# Substitutions in a minibinder against Cas2

Target, the CRISPR-associated endonuclease Cas2 from Actinomycetes: MWCVVMFDLPTNTSVERKEATRFRNTLQDLGFCRAQFSVYVQYFPLAARIAKTVKSIKLHLPAGGDVQILSVTDNQWSKAIRFSDARERDVEEKPSQLTIF

Starting minibinder, 92 residues: HEKKAKVRFISNGHEFILDIVYKDGKFHLKLYADGKEIPADIYENKEYGFIQLKFKHDGKDYIINIPYEDGAKIAVAVVWVDDRQIFLVKIN

The predicted pose of the binder on its target:
């Protein structure tokens, strides 16, 4: 299960910029990585751990702006349609699944 | 008791292999590009149960995120390239 955090935070003042940076650092400390500007994602093999992580995000919300959290199944994620520079990404794909033991 | 896993992926024309060994309560990681060991910044968060490797190779920035379960069970790795590409590598 993928957890997607999307936000739009004010950055007009020094305090707002510091809060936005602190929130991004909080997401990174929780194991999220940036997928796009203001879009952070993390994969959870066990969906039960999402609740703990969401609770921690709630405790560190910035005072202003908007934050949205979406859960996406592995199947929905694998079917995502992606474009770069108005072109669909090439099928010289990153392996969606490689397992080595 | 020792647990082992290996993550393999191809990116930017290079083969990457991450060897993971869990022994004596610790993770030991070695990262290879095209058969040559390369350095990475390694971070572990035990409270939230993941390991993260950050490195640069051939002009690209990589992050490998490895969530683990109780007992150091690893099923997947998540690979990030230049904050633009994300893919999942399953570990059996």
């Amino acid at each position: 299960m993928w957890c997607v955090v999307m936000f739009d935070l004010p950055t007009n003042t020094s305090v707002e910029r510091k809060e936005a940076t602190r929130f991004r650092n909080t997401l990174q400390d929780l194991g999220f990585c940036r997928a796009q500007f203001s879009v952070y994602v993390q994969y959870f093999p066990l969906a039960a751990r999402i609740a703990k992580t969401v609770k921690s995000i709630k405790l560190h919300l910035p005072a202003g702006g908007d934050v949205q959290i979406l859960s996406v199944t592995d199947n929905q994620w694998s079917k995502a349609i992606r474009f770069s520079d108005a072109r669909e990404r090439d099928v010289e794909e990153k392996p969606s699944q490689l397992t080595i033991f | 008791h020792e647990k082992k896993a290996k993550v393999r992926f191809i990116s930017n024309g290079h083969e990457f292999i991450l060897d993971i060994v869990y022994k004596d309560g610790k993770f030991h990681l070695k990262l290879y590009a095209d058969g040559k060991e390369i350095p990475a910044d390694i971070y572990e968060n035990k409270e939230y149960g993941f390991i993260q490797l950050k490195f640069k190779h051939d002009g690209k920035d990589y992050i490998i995120n490895i969530p683990y379960e109780d007992g150091a069970k690893i099923a997947v790795a998540v690979v990030w390239v230049d904050d633009r590409q994300i893919f999942l590598v399953k570990i059996n």

The starting binder lays its strands across target W2, C33, V41, Y43 and P45. One binder loop reaches the target helices bearing L30 and K52, while both ends of the binder meet the target's tail at I100 and F101. All structures and binding effects here are computed, and none is measured.

## Step 1: Y68→R and D83→M

Binder Y68, in strand 6, hydrogen-bonds through its backbone to target R49, and binder loop residue D83 forms a salt bridge with target R34. If these substitutions were the only differences from the start, would binding remain the same?

Result: Yes, predicted binding stays about the same. The backbone bond survives, and methionine rests against target R34, perhaps offsetting the lost charge pair. Only improvements are carried forward, so the start remains the running best.

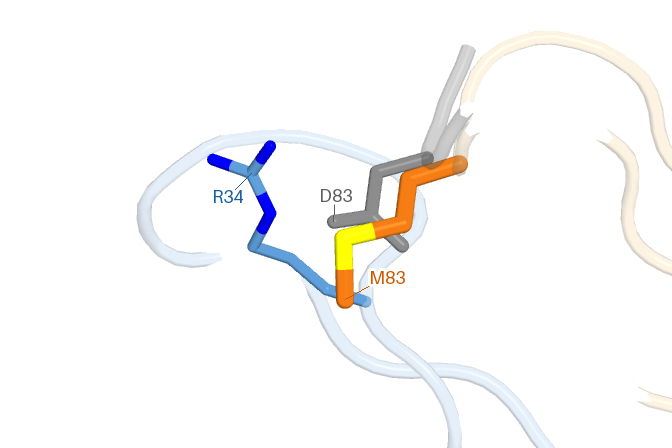
Binder D83→M beside target R34, with the old side chain gray, the new one orange and target residues blue. Only one of the repeated predictions is pictured each time, with dashes for its possible hydrogen bonds; the text follows the consensus of the predictions, so the two can differ.

## Step 2: N45→H and V81→M

Binder N45, in strand 4, hydrogen-bonds to the backbone of target D29, while binder V81, in strand 7, has no lasting contact. Do these substitutions affect binding?

Result: They seem to: predicted binding weakens. Histidine only grazes target D29, and binder I86 leaves target W2, A35 and W77, though new hydrogen bonds form elsewhere. The lost asparagine bond may matter, but neither substitution is tested alone.

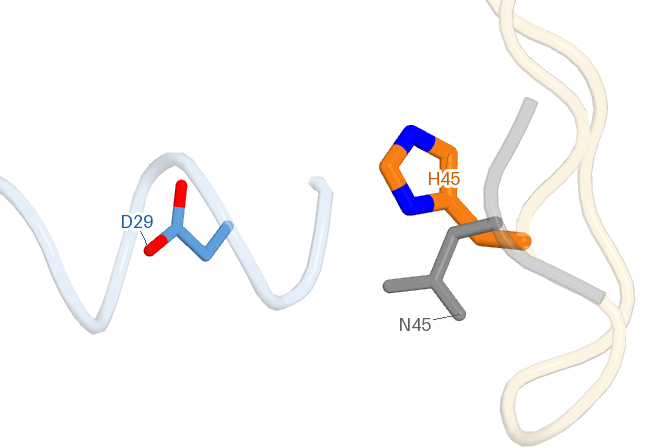
Binder N45→H beside target D29.

## Step 3: V76→Y

Binder V76, in strand 7, sits against target Y43. What does tyrosine here do to binding?

Result: It impairs predicted binding. The ring still meets target Y43, but binder I86 loses target W77. A position suited to compact valine probably accommodates the extra bulk poorly.

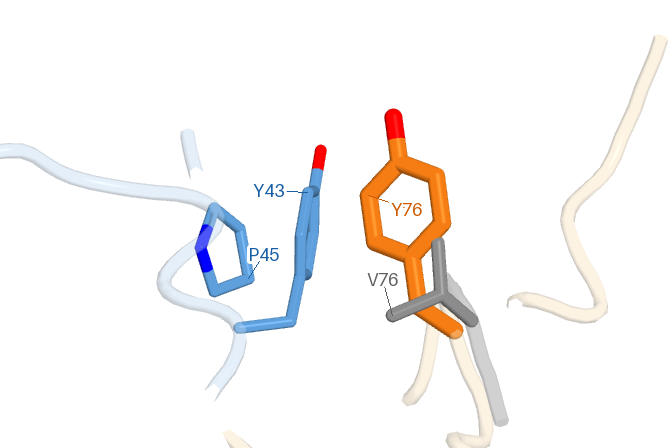
Binder V76→Y with target Y43 and P45.

## Step 4: W80→Y and F87→K

Binder W80, in strand 7, covers target C33 and V41, and binder loop residue F87 touches target P95. With both replaced, would binding remain the same?

Result: Yes, modelled binding is similar, although the pose shifts. Tyrosine meets target W2 and C33, and lysine meets target E93. New contacts with the target's tail may balance those that binder I86 loses.

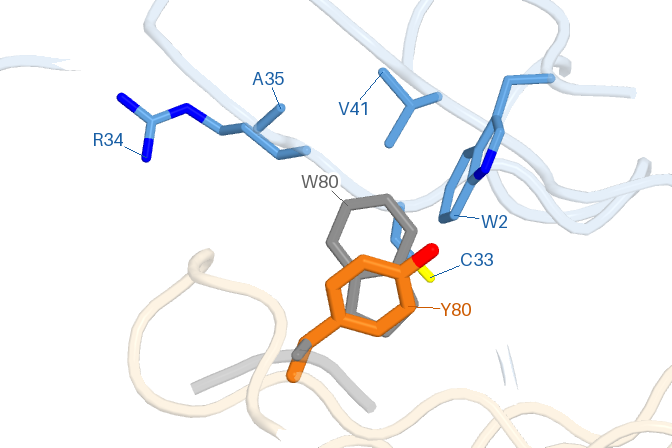
Binder W80→Y among target W2, C33, R34, A35 and V41.

## Step 5: K4→S

Binder K4, in strand 1, only brushes target F101. Does serine affect binding?

Result: It doesn't appear to in the prediction. Serine lightly touches target I100 and F101, suggesting that neither side chain contributes much.

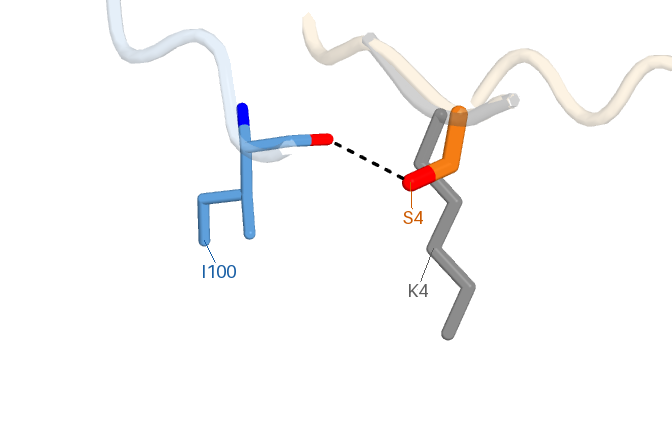
Binder K4→S near target I100.

## Step 6: D83→N

Binder D83 pairs its negative charge with target R34. What does neutral, similarly sized asparagine do to binding?

Result: It leaves predicted binding essentially unchanged. The salt bridge gives way to faint contact with target R34 and A35. As in step 1, the bridge seems dispensable, perhaps because water competes for both charges.

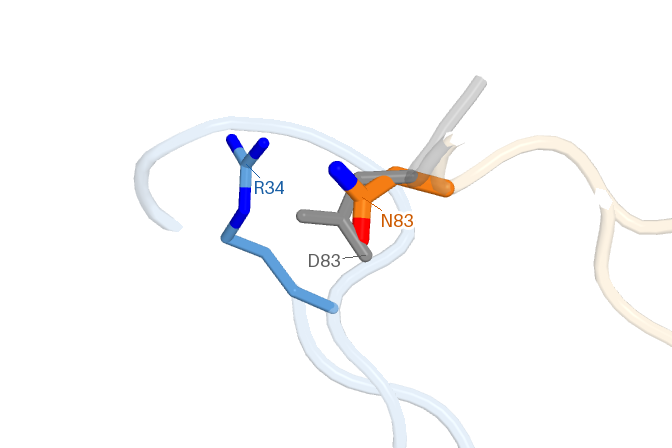
Binder D83→N beside target R34.

## Step 7: G49→E

Binder G49, in strand 5, scarcely reaches target R49. If glutamate here were the only difference from the running best, would binding remain the same?

Result: Yes, computed binding is about the same. Glutamate forms a salt bridge with target R49, but the cost of ordering and desolvating two flexible side chains may cancel the gain.

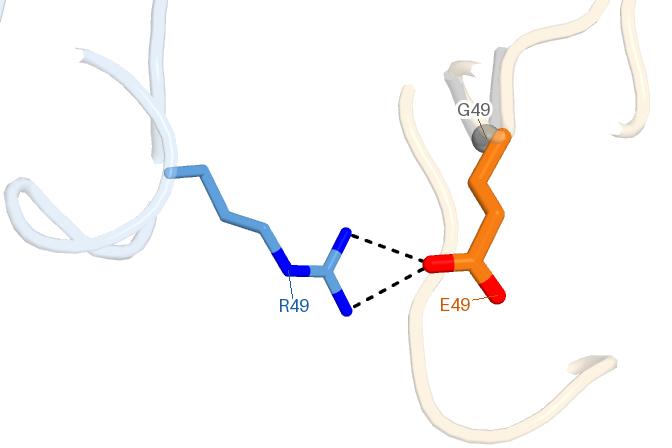
Binder G49→E beside target R49.

## Step 8: K90→R

Binder loop residue K90 makes a backbone hydrogen bond to target T99. Does arginine affect binding?

Result: The prediction shows no clear effect. Arginine forms a salt bridge with target D74 and the backbone bond disappears, plausibly an even trade.

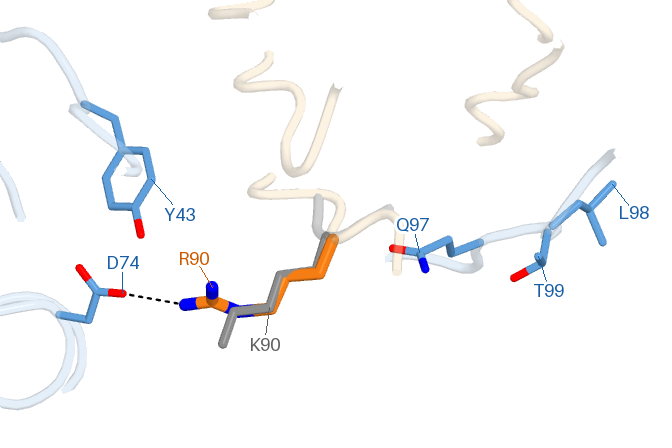
Binder K90→R with target Y43, D74, Q97, L98 and T99.

## Step 9: F9→L and I91→Y

Binder F9, in strand 1, has no stable target contact, while binder loop residue I91 leans on target F101. What do these substitutions do to binding?

Result: They leave expected binding much as it is. Leucine skims target S96, and tyrosine lies against target L98 and I100. One hydrophobic contact with the tail apparently replaces another.

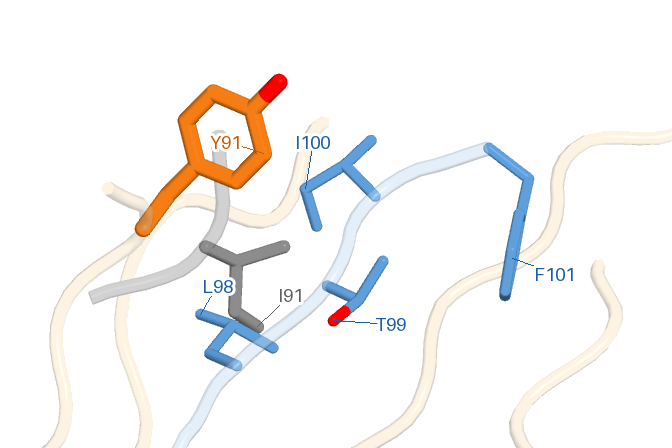
Binder I91→Y along target L98, T99, I100 and F101.

## Step 10: N92→M

The binder's terminal N92 rests on target F101. With methionine there, would binding remain the same?

Result: Yes, predicted binding holds roughly level. Methionine makes only glancing contact with target T99, so the original contact probably adds little.

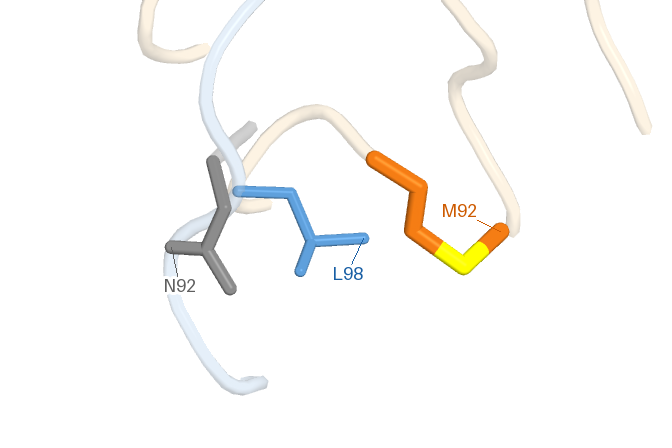
Binder N92→M near target L98, with the old binder laid onto the new pose.

## Step 11: Y48→D and N92→V

Binder loop residue Y48 lies against target L30 and K52 and hydrogen-bonds to target S56, while binder N92 touches target F101. Does replacing both affect binding?

Result: It seems to: modelled binding weakens. Aspartate hardly reaches target D29 and L30, and valine has no lasting contact. Since position 92 tolerates a change in step 10, the likelier cause is trading tyrosine's packing for a short acid near target D29, though this is not isolated.

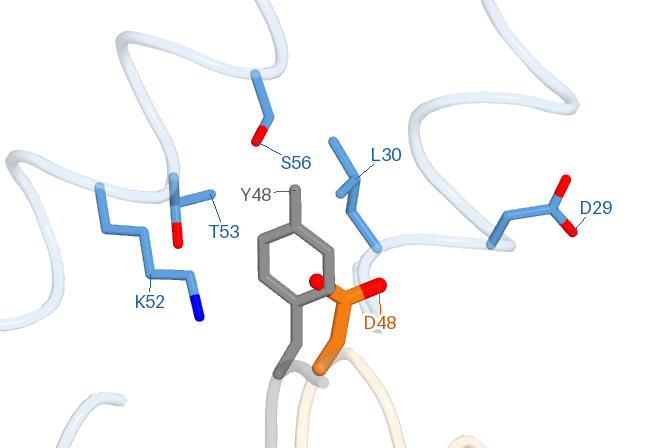
Binder Y48→D with target D29, L30, K52, T53 and S56.

## Step 12: V76→P

The running best still has V76 against target Y43. What does proline do to binding?

Result: It impairs computed binding. Proline nearly loses target Y43 and lacks the backbone NH used in strand pairing. Together with step 3, this suggests that valine's size and preference for strands both suit the position.

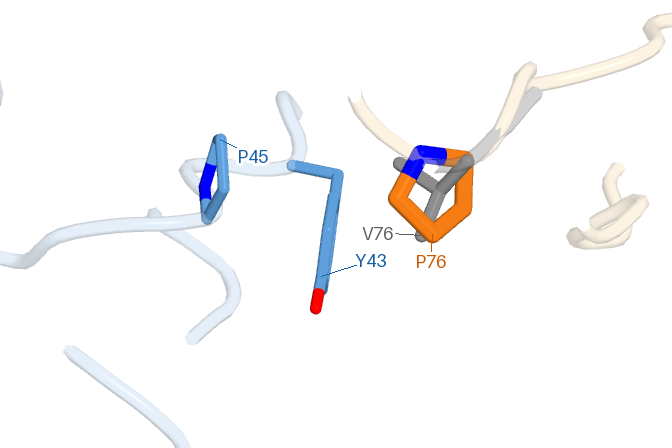
Binder V76→P with target Y43 and P45.

## Step 13: P67→A

Binder P67, in strand 6, contacts target P45. If alanine were the only difference, would binding remain the same?

Result: Yes, predicted binding is comparable. Alanine keeps that contact, and binder I74 gains target P45 and L46, possibly compensating for packing lost at target W2, C33 and Y43.

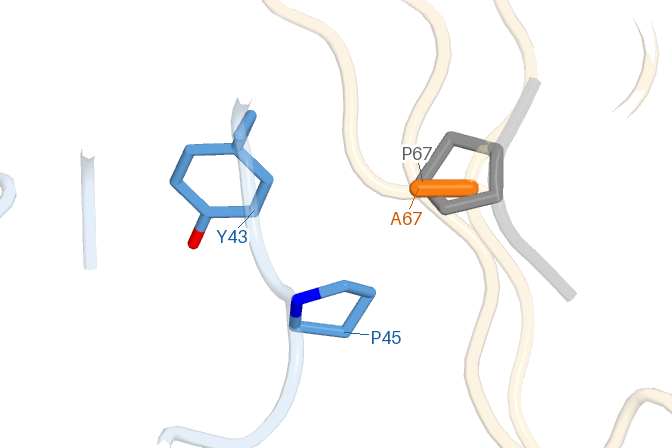
Binder P67→A with target Y43 and P45.

## Step 14: R8→K and F87→E

Binder R8, in strand 1, lies against target I100, and binder F87 against target P95. Do these substitutions affect binding?

Result: They seem to: predicted binding improves greatly, and this design becomes the running best. Lysine has no steady partner and the glutamate side chain only skirts target E92 and K94, so these contacts don't explain the gain. The pose shifts, however, bringing binder K3 and A5 against target F101 and binder I20 against target I100. Better seating of this hydrophobic tail is a plausible cause, but neither substitution can be credited alone.

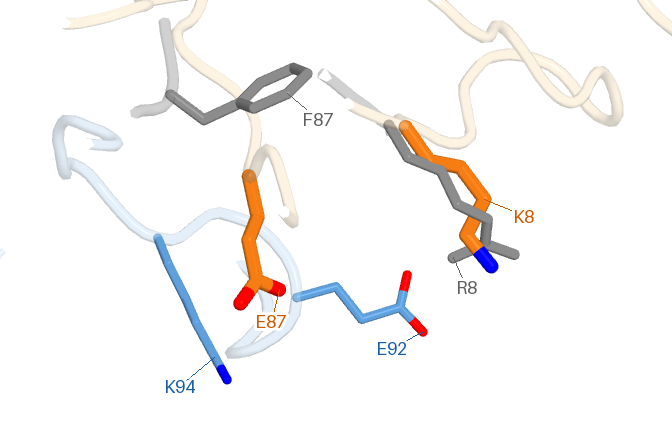
Binder F87→E and R8→K with target E92 and K94, the old binder laid onto the new pose.

## Step 15: L88→W

In the new running best, binder loop residue L88 touches target L98. What does tryptophan do to binding?

Result: It leaves modelled binding about the same. Tryptophan finds no stable contact, and binder V7, V78 and Q85 lose contacts with the target's tail. The contacts don't explain why this costs so little.

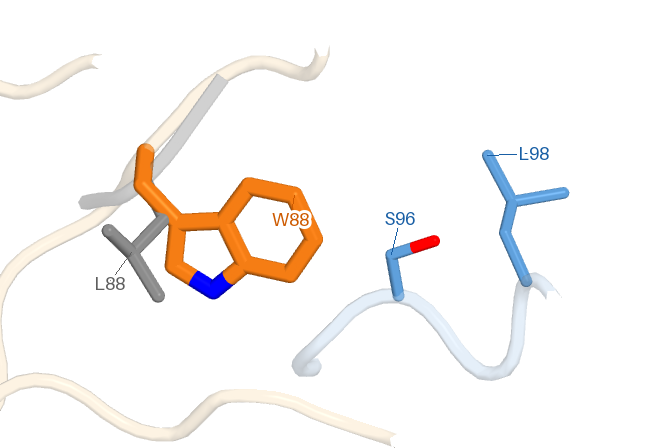
Binder L88→W near target S96 and L98.

## Step 16: Y48→Q

Binder Y48 now contacts target L30, K52 and S56, hydrogen-bonding to that serine and, through its backbone, to target R49. With glutamine instead, would binding remain the same?

Result: No, it is predicted to increase, and Q48 joins K8 and E87 in the running best. Glutamine keeps the contact with target L30 and the backbone bond, and now hydrogen-bonds to target T53. Its flexible amide may fit this partly polar patch better than a rigid ring, even though binder E47 loses its bond to target K52.

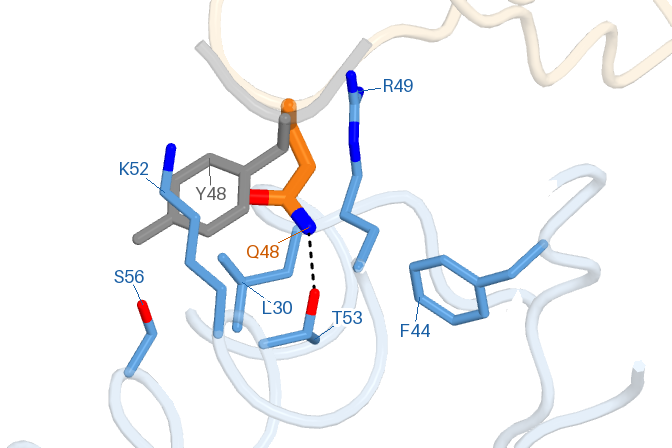
Binder Y48→Q among target L30, F44, R49, K52, T53 and S56.

## Step 17: Q48→T

Binder Q48 touches target L30 and hydrogen-bonds to target T53 and R49. Does threonine affect binding?

Result: It seems to: predicted binding weakens. Only the backbone bond to target R49 remains. Like aspartate in step 11, threonine is probably too short to engage the target's helices well.

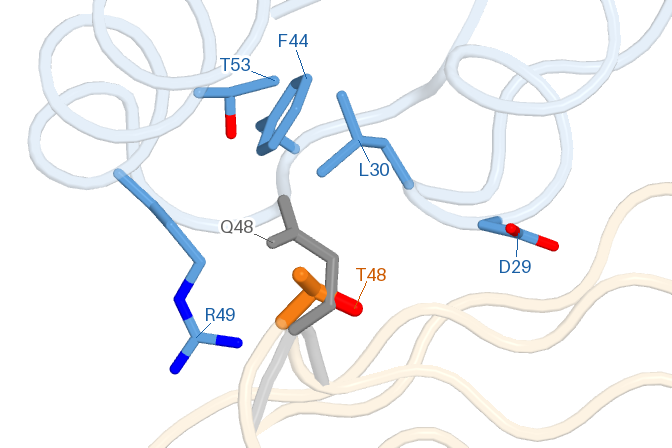
Binder Q48→T among target D29, L30, F44, R49 and T53.

## Step 18: K3→E and E69→T

Binder K3, in strand 1, rests on target F101. Binder E69, in strand 6, contacts target P45 and L46 and forms a salt bridge with target R49. What does replacing both do to binding?

Result: It leaves computed binding about level. The new glutamate still touches target F101, and threonine retains target P45 and L46. Binder D70 takes over the bridge to target R49, which may cushion the change.

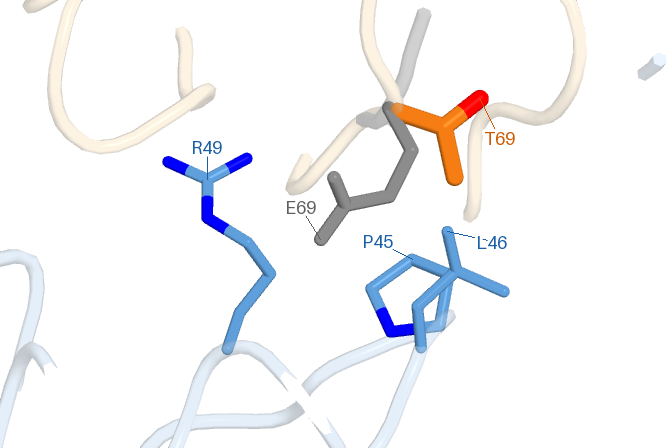
Binder E69→T with target P45, L46 and R49.

## Step 19: A77→I and E87→D

Binder A77, in strand 7, pairs backbone to backbone with target L98, as binder E87 does with target E92. With both replaced, would binding remain the same?

Result: No, predicted binding falls sharply. Both backbone bonds vanish, isoleucine only grazes target P95, and aspartate sits against the like-charged target E93. Binder Q52 and N65 also lose hydrogen bonds to target G31 and Q42. Added bulk may dislodge the tail while the shorter acid meets repulsion, but the two effects cannot be separated.

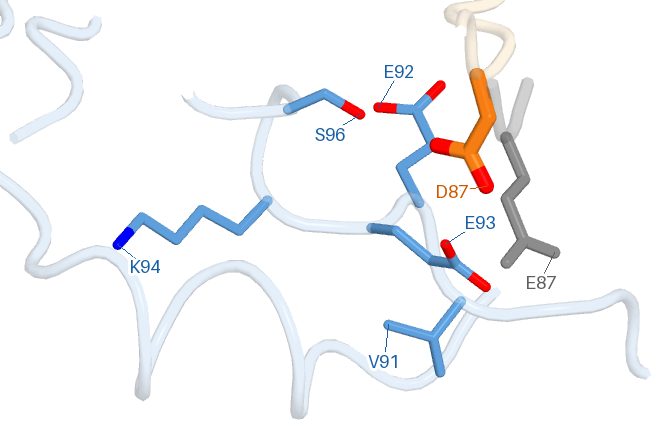
Binder E87→D with target V91, E92, E93, K94 and S96.

## The best design

The best design comes from step 16. It carries R8→K, Y48→Q and F87→E and is predicted to bind far better than the start, with a confidently modelled interface.

Its sequence: HEKKAKVKFISNGHEFILDIVYKDGKFHLKLYADGKEIPADIYENKEQGFIQLKFKHDGKDYIINIPYEDGAKIAVAVVWVDDRQIELVKIN

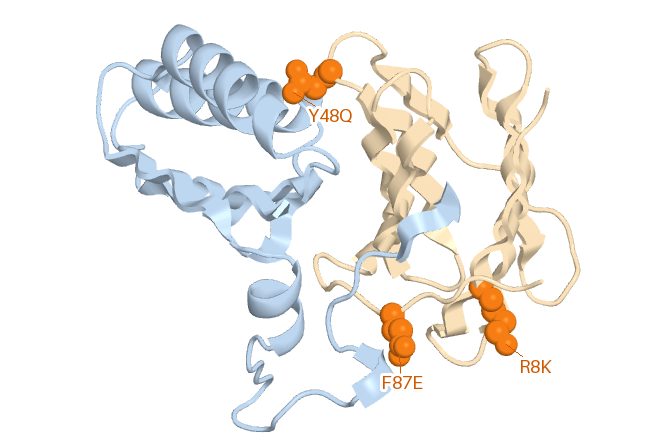
The whole final complex, with the target pale blue, the binder pale orange and side chains that differ from the start as orange spheres.

## What this target wants from a binder

The predictions favor a binder that holds the target's hydrophobic tail. Binder A75 and A77 pair with its backbone, while binder K3, A5, V7, I20 and Y22 surround target L98, I100 and F101. The favored pose arrives with lysine at binder position 8 and glutamate at 87 together.

Beside the tail, the favored design presents a largely nonpolar face: binder F50 on target L30, binder V76 on target Y43, and binder W80 on target W2, C33, A35 and V41. The amides of binder N45, Q52 and N65 add hydrogen bonds, though most of these positions are not tested singly. Of the residues tried, compact valine does best at position 76. At 48 it is glutamine, which is long enough to reach target L30 and polar enough to bond with target T53.

The predictions give little reward for adding a salt bridge at binder position 49 or 90, or for changing the binder's last two residues. They argue against short side chains at 48, tyrosine or proline at 76, N45→H combined with V81→M, and especially A77→I combined with E87→D.